A tyrosine on a loop between helices stands out in this site on a phage associated protein from Neisseriaceae, amid a largely hydrophobic surface edged with basic residues. The binder is a nanobody. All structures and outcomes here are computed, and none has been checked by experiment.

Target sequence: MIKQFEIHGGVKKQLQAYLDAQNTDLKTAMDSEPLNREVAAIVHDGLPAMVKKIYSLEKMQKFFWEKKDLMVEFVAARLAAAEKKPKGSKNTNQKKR

Starting nanobody: DVQLVESGGGSVQAGGSLRLSCAASGRIRDRFLVAWFRQAPGKEREFVVAIVILAGDTSYADSVKGRFTISVDNAKDTVYLQMNSLKPEDTAVYYCAAFDLLGGPGGSPDYWGLGTQVTVSS

Co-folded model of the target and the binder:
Amino acid sequence: MIKQFEIHGGVKKQLQAYLDAQNTDLKTAMDSEPLNREVAAIVHDGLPAMVKKIYSLEKMQKFFWEKKDLMVEFVAARLAAAEKKPKGSKNTNQKKR
Amino acid sequence: DVQLVESGGGSVQAGGSLRLSCAASGRIRDRFLVAWFRQAPGKEREFVVAIVILAGDTSYADSVKGRFTISVDNAKDTVYLQMNSLKPEDTAVYYCAAFDLLGGPGGSPDYWGLGTQVTVSS
Repeated sequence: MIKQFEIHGGVKKQLQAYLDAQNTDLKTAMDSEPLNREVAAIVHDGLPAMVKKIYSLEKMQKFFWEKKDLMVEFVAARLAAAEKKPKGSKNTNQKKR
Repeated sequence: DVQLVESGGGSVQAGGSLRLSCAASGRIRDRFLVAWFRQAPGKEREFVVAIVILAGDTSYADSVKGRFTISVDNAKDTVYLQMNSLKPEDTAVYYCAAFDLLGGPGGSPDYWGLGTQVTVSS
């Protein structure tokens, strides 16, 4: 059984799916203010509820944009480290679960 | 793979002070948020204080505001909790916890320390 909290894997998948849908990579998306805001929203939504109480979406979106080069590195490192994907599978239709 | 080790606990009289340390085996700035929790016997673990490492924003539980201060020493990869004006109700095991961006399951820290006992006598 997978613990109920496997939804965090869903957040990482949501981020990848968003980038795929925008036909872009993380670095390029983060240089676009509208896309940067959406990336920040996806990541924020995956934070624990108690963390969201102390660090609002607005603060996260502001930080993601003001420090976008830093946040690209921070997010990219975590996407790469967390994902031991089987080679090259792509979900052209995100039917999860 | 990151270990968090708390230290600095002990026994103190009411009104006294203690400083807890949470040393990380890896770089503390790679953690998104570090928090202290505490658990008294027979009670649920409760939030005490947190700091967003990169942004510096802090949040304190109402019961400790004005008495406790969280800080970070990036060079030593250590988070501190200065506890002043201690009360008997602060008696608990104090745990350091870390949350990584894009880490484990929502609602749960990615790393926990083993805890350090704080005992405050009347």

Numbering runs sequentially along each chain, without an antibody scheme. The tyrosine is target Y55, which initially meets binder F32 in CDR1 and V52 and A55 in CDR2. CDR3 reaches target V11, V43, P48 and R78, among others. Mutations are always in the binder, and each variant is compared with the parent, the best design so far.

## Variant 1

For L to V at position 102, G to D at 103 and G to T at 106, predicted binding is steady. Binder L102 spans target V11, V43, R78 and L79, whereas the shorter valine keeps only R78. Neither D103 nor T106 gains a firm contact, and the pose shifts. The parent stays.

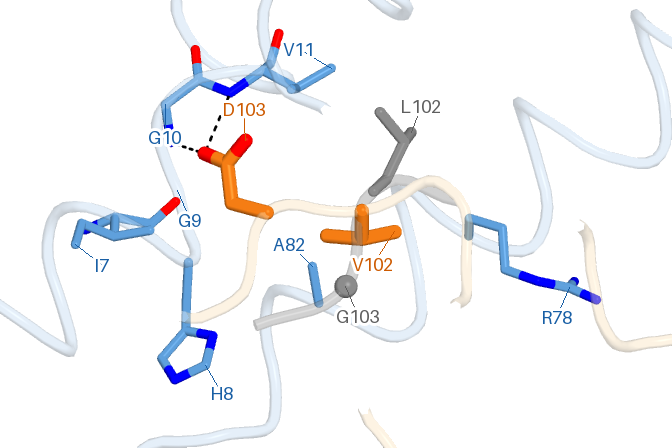
L to V at 102 and G to D at 103 near target H8, V11 and R78, with old side chains gray, new ones orange and target residues blue. Here and below, any dashes link polar atoms that lie close in one sampled model; the text follows the consensus of the predictions, so the two can differ.

## Variant 2

Per the model, F to T at position 32 with L to T at 54 probably lowers affinity sharply. No reliable pose emerges. In the parent, binder F32 lies against target L47 and Y55, and binder L54 against target F63 and F74. Small polar threonines plausibly cover these greasy surfaces poorly, though either mutation could be responsible.

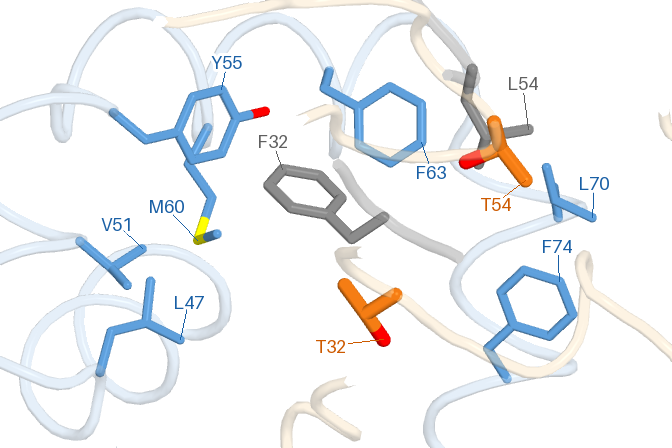
F to T at 32 and L to T at 54, with target L47, Y55, F63 and F74.

## Variant 3

In predicted binding, G to M at position 107 puts the binder on par with the parent. The glycine skims target P48, and the methionine rests on target A49. This small added contact apparently counts for little, and the mutation is not kept.

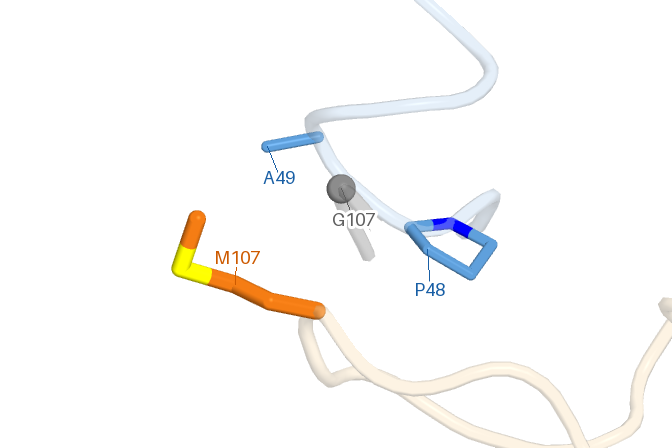
G to M at 107 beside target P48 and A49.

## Variant 4

With G to Y at position 103 and P to Y at 105, the modelled complex holds about as before. Binder Y103 reaches target R78, but Y105 only brushes target I7 and H8, loosening the proline's contact with H8. Gain and loss may cancel in the shifted pose, and the parent stands.

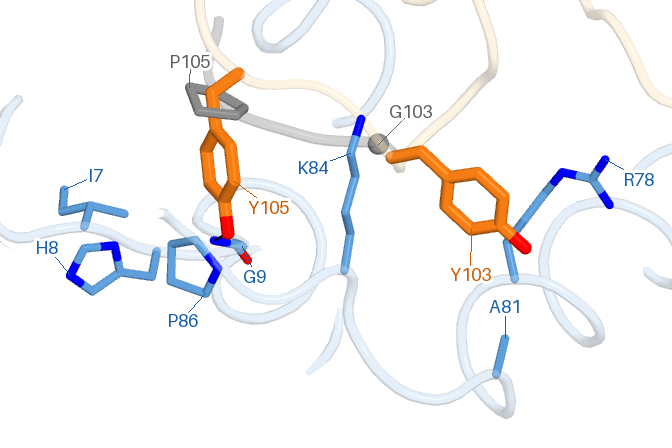
G to Y at 103 and P to Y at 105, near target I7, H8 and R78.

## Variant 5

Changing A to I at position 55 increases predicted affinity. The alanine touches target Y55, while the longer isoleucine reaches target F63 and K67. As the pose shifts, binder F32 and V52 also meet F63, and the backbone of binder T58 hydrogen-bonds to target K59. Better burial of F63 likely outweighs the contacts lost between binder F32 and target L47, and binder L102 and target V43. This becomes the parent.

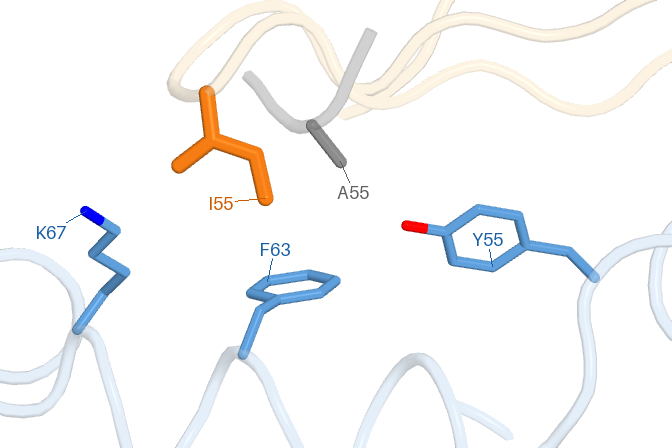
A to I at 55 with target Y55, F63 and K67.

## Variant 6

If F to W at position 32, L to E at 102 and G to Y at 104 are made, binding is expected to be far poorer. The model cannot place the binder with confidence. Parent F32 now nestles among target M60, F63 and F74, where tryptophan may be too bulky. Glutamate replaces a leucine lying against target V11, K12, R78 and L79, and tyrosine replaces a glycine with no lasting contact. The effects cannot be separated.

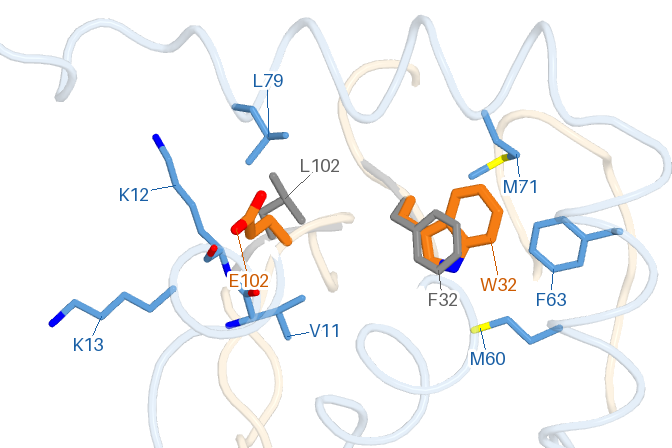
F to W at 32 and L to E at 102, laid onto the parent's pose, near target V11, K12, M60 and F63.

## Variant 7

For F to W at position 99, predicted binding is lower. Both rings contact target P48 and V51, but the pose moves and CDR2 loses hydrogen bonds from binder D57, T58 and S59 to target Y55, K59 and the I54 backbone, respectively. The larger indole seems to exact its cost elsewhere in the interface.

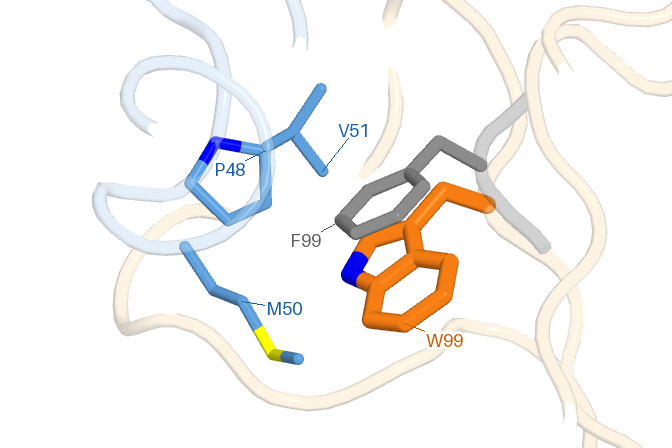
F to W at 99 with target P48, M50 and V51.

## Variant 8

Per the model, D to S at position 30, L to G at 33 and P to F at 105 probably lower affinity. Binder S30 keeps the backbone hydrogen bond to target R78, G33 gives up a light touch on target V51, and F105 merely grazes target G46. In the shifted pose, binder F32 regains target L47, but both it and V52 leave target F63, which may explain the decline.

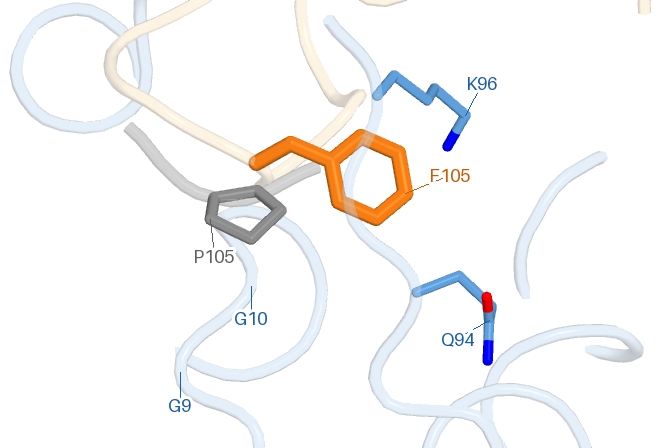
P to F at 105 with target G9, G10, Q94 and K96.

## Variant 9

In predicted binding, F to Y at position 32, G to F at 103 and S to R at 108 make the binder inferior to the parent. Binder Y32 loses the phenylalanine's hold on target M60, F63 and F74, perhaps because a hydroxyl is costly to bury there. Binder F103 finds target K12 and R108 finds no stable partner, while binder V52 slips off target F63.

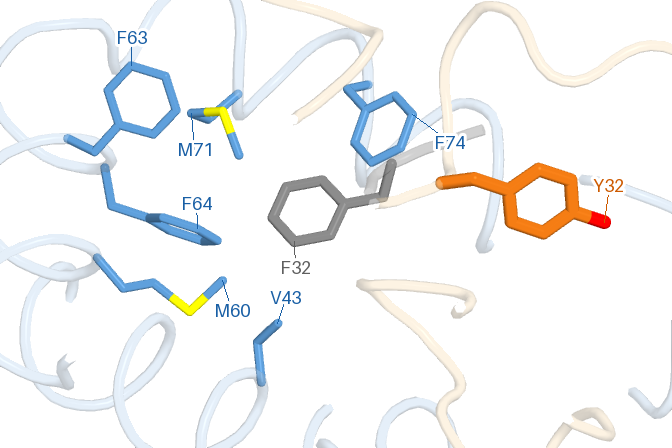
F to Y at 32 with target M60, F63 and F74.

## Variant 10

With F to V at position 32, G to E at 103 and G to P at 107, the modelled complex weakens greatly. There is no dependable pose to inspect. Valine may underfill the space beside target M60, F63 and F74, but replacing flexible glycines that scarcely engage the target could also distort CDR3.

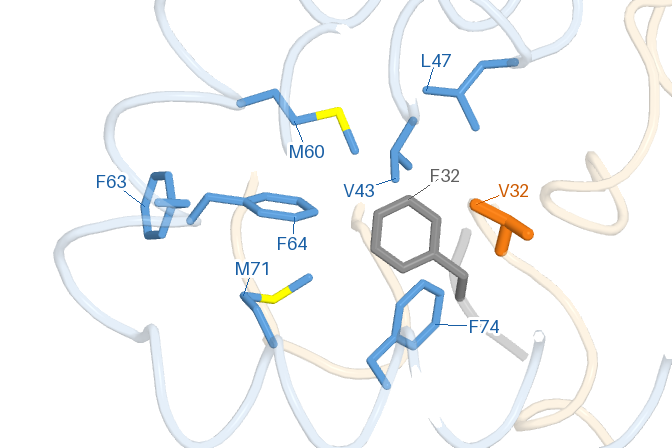
F to V at 32 with target M60, F63 and F74.

## Variant 11

Changing F to H at position 32, L to F at 102 and P to T at 109 decreases predicted affinity. The more polar H32 keeps target F74 but loses M60 and F63. Binder F102 spreads over target V11, V43, F74, V75 and R78, while binder L101 loses F74 and binder S59 leaves target I54 and Y55. Position 109 stays out of contact. Broader coverage at 102 apparently cannot offset the losses.

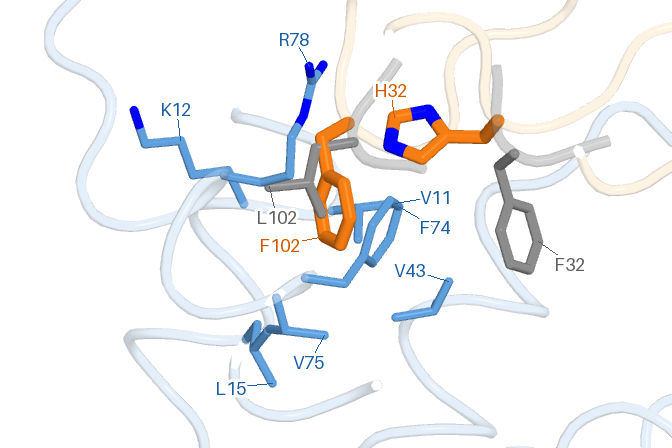
L to F at 102 and F to H at 32, with target V11, V43, F74 and R78.

## Variant 12

If L to T at position 102 and S to A at 108 are made, binding is predicted to be comparable. Binder T102 trades contacts with target V11, K12, R78 and L79 for a faint touch on K12, and A108 drops a marginal contact with target P48. Binder F32 picks up target L47. As in variant 1, the leucine looks dispensable despite its reach. The parent is unchanged.

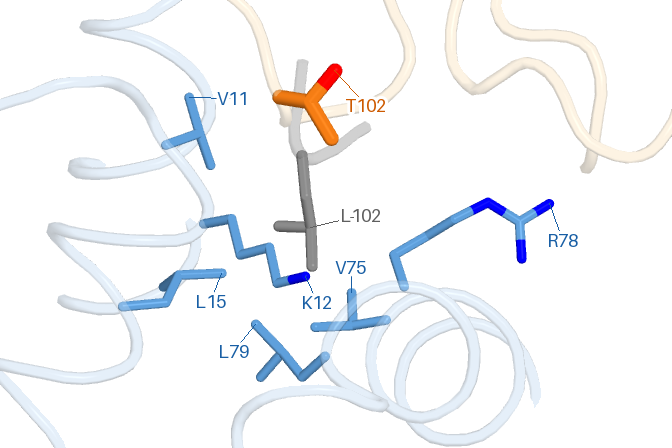
L to T at 102 with target V11, K12, R78 and L79.

## Variant 13

For F to L at position 32 with F to Y at 99, predicted binding is higher. Binder Y99 keeps target P48 and V51 and adds L47, and binder L33 settles against V51. Binder L32 leaves target M60 and F63 and only skims V43 and F74. The contacts point to the tyrosine as the gain, though it is not tested alone. Both mutations pass into the new parent.

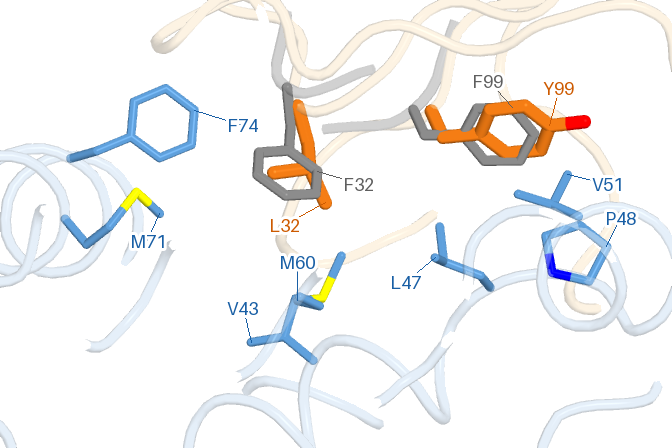
F to L at 32 and F to Y at 99, with target L47, P48, V51 and F74.

## Variant 14

Per the model, L to F at position 32, V to W at 52 and D to E at 100 probably boost affinity greatly. Binder V52 meets target Y55 and F63, and tryptophan extends this to M60, F64 and M71. The restored F32 lies against target L47, V51 and M60, while E100 just brushes L47. The pose shifts, costing the hydrogen bonds from binder T58 and S59, but binder D57 gains a backbone hydrogen bond to target Y55 and contact with F63. Filling the aromatic and methionine pocket is a plausible cause, although no mutation is isolated. This becomes the parent.

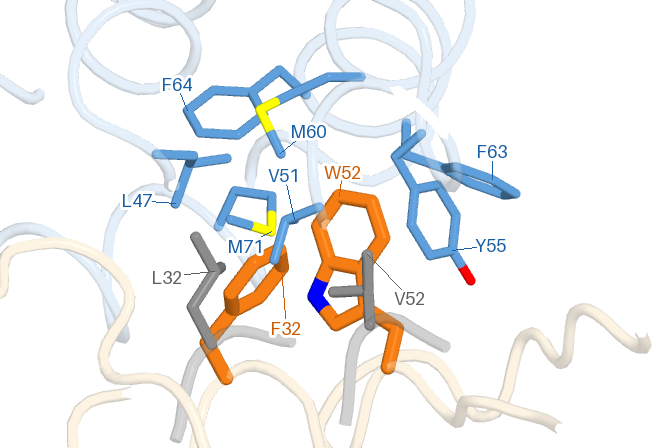
V to W at 52 and L to F at 32, with target L47, Y55, M60, F63, F64 and M71.

## Variant 15

In predicted binding, D to L at position 57 makes the binder far inferior to the parent. Leucine retains contact with target Y55 and F63 and the backbone hydrogen bond to Y55. It loses aspartate's side-chain hydrogen bond to Y55 and salt bridge with target K59, and the binder adopts a different pose. A polar group here seems to help set the orientation.

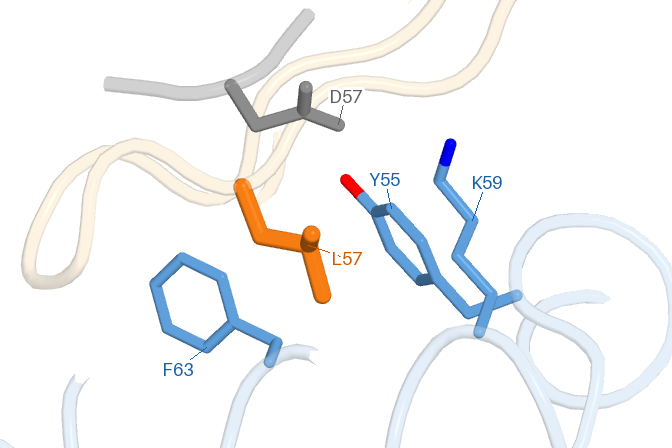
D to L at 57 with target Y55, K59 and F63.

## Variant 16

With I to P at position 55 and T to S at 58, the modelled complex weakens severely. Proline keeps target F63 but loses K67, and serine drops a slight contact with target Y55. Binder W52 leaves target M71, D57 leaves target F63 and Y99 leaves target V51. Proline's constrained backbone may reshape CDR2, though the serine could contribute.

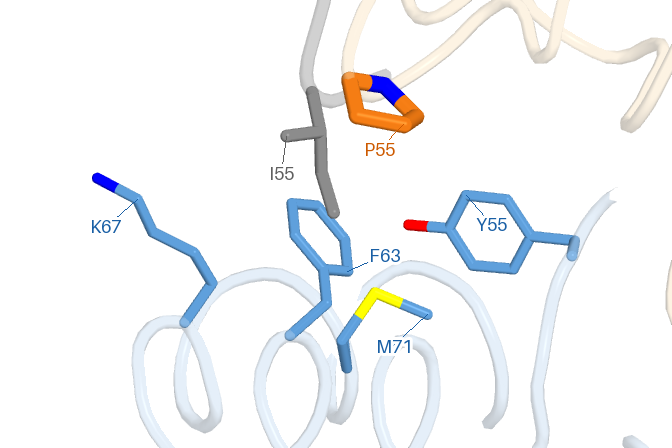
I to P at 55 with target Y55, F63, K67 and M71.

## Variant 17

Changing D to H at position 57 leaves predicted affinity essentially unaltered. Histidine loses the salt bridge with target K59 but preserves the hydrogen bonding to target Y55 and the contacts with Y55 and F63. Set beside the leucine result, this suggests that the side-chain hydrogen bond matters more than the charge. The parent keeps D57.

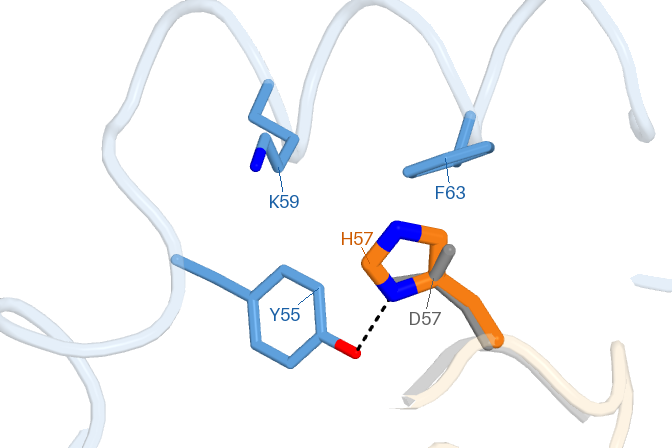
D to H at 57 with target Y55, K59 and F63.

## Variant 18

If R to M at position 31, A to Y at 50 and D to F at 57 are made, binding is expected to be much poorer. No trustworthy pose results. Parent R31 and A50 only graze target F74 and I54, respectively. Phenylalanine, like leucine, cannot supply the side-chain hydrogen bond to target Y55, and tyrosine may crowd target I54, but the cause is unresolved.

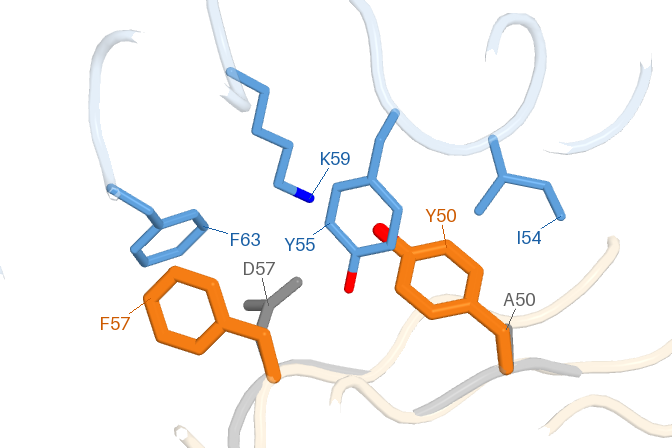
D to F at 57 and A to Y at 50, laid onto the parent's pose, with target I54, Y55, K59 and F63.

## What the predictions favor

The best design is variant 14, with a confidently modelled interface and far better predicted binding than the start. It carries V to W at 52, A to I at 55, F to Y at 99 and D to E at 100, with position 32 back to F.

Final nanobody: DVQLVESGGGSVQAGGSLRLSCAASGRIRDRFLVAWFRQAPGKEREFVVAIWILIGDTSYADSVKGRFTISVDNAKDTVYLQMNSLKPEDTAVYYCAAYELLGGPGGSPDYWGLGTQVTVSS

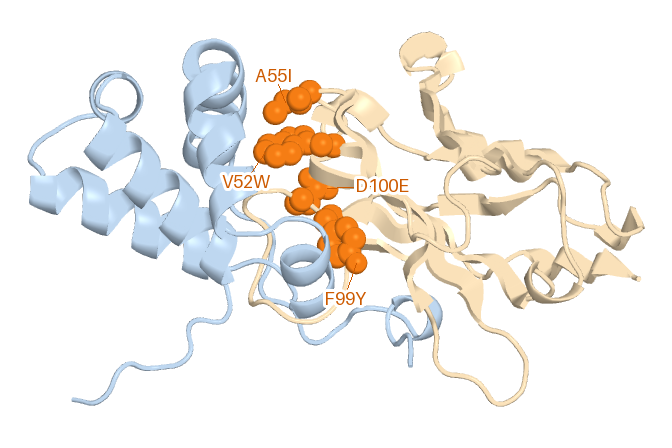
The final complex, with the target pale blue, the binder pale orange and side chains that differ from the start as orange spheres.

The predictions favor hydrophobic coverage of the surface around target Y55 and F63. That means a large aromatic at binder 52 reaching target M60, F64 and M71, isoleucine at 55 against target F63 and K67, and a retained leucine at 54 beside target L70 and F74. Binder 57 appears to need a side chain that hydrogen-bonds to target Y55, whether aspartate or histidine. Phenylalanine suits binder 32, with leucine tolerated alongside Y99, and a single aromatic ring suits binder 99 over target P48 and V51.

Binder 102 accepts smaller side chains, and added bulk from 103 to 107 brings no evident benefit. The predictions argue against tryptophan at 99 and a nonpolar residue at 57. With less certainty, since these came with other mutations, they also disfavor proline at 55, threonine at 54, and small, polar or oversized residues at 32.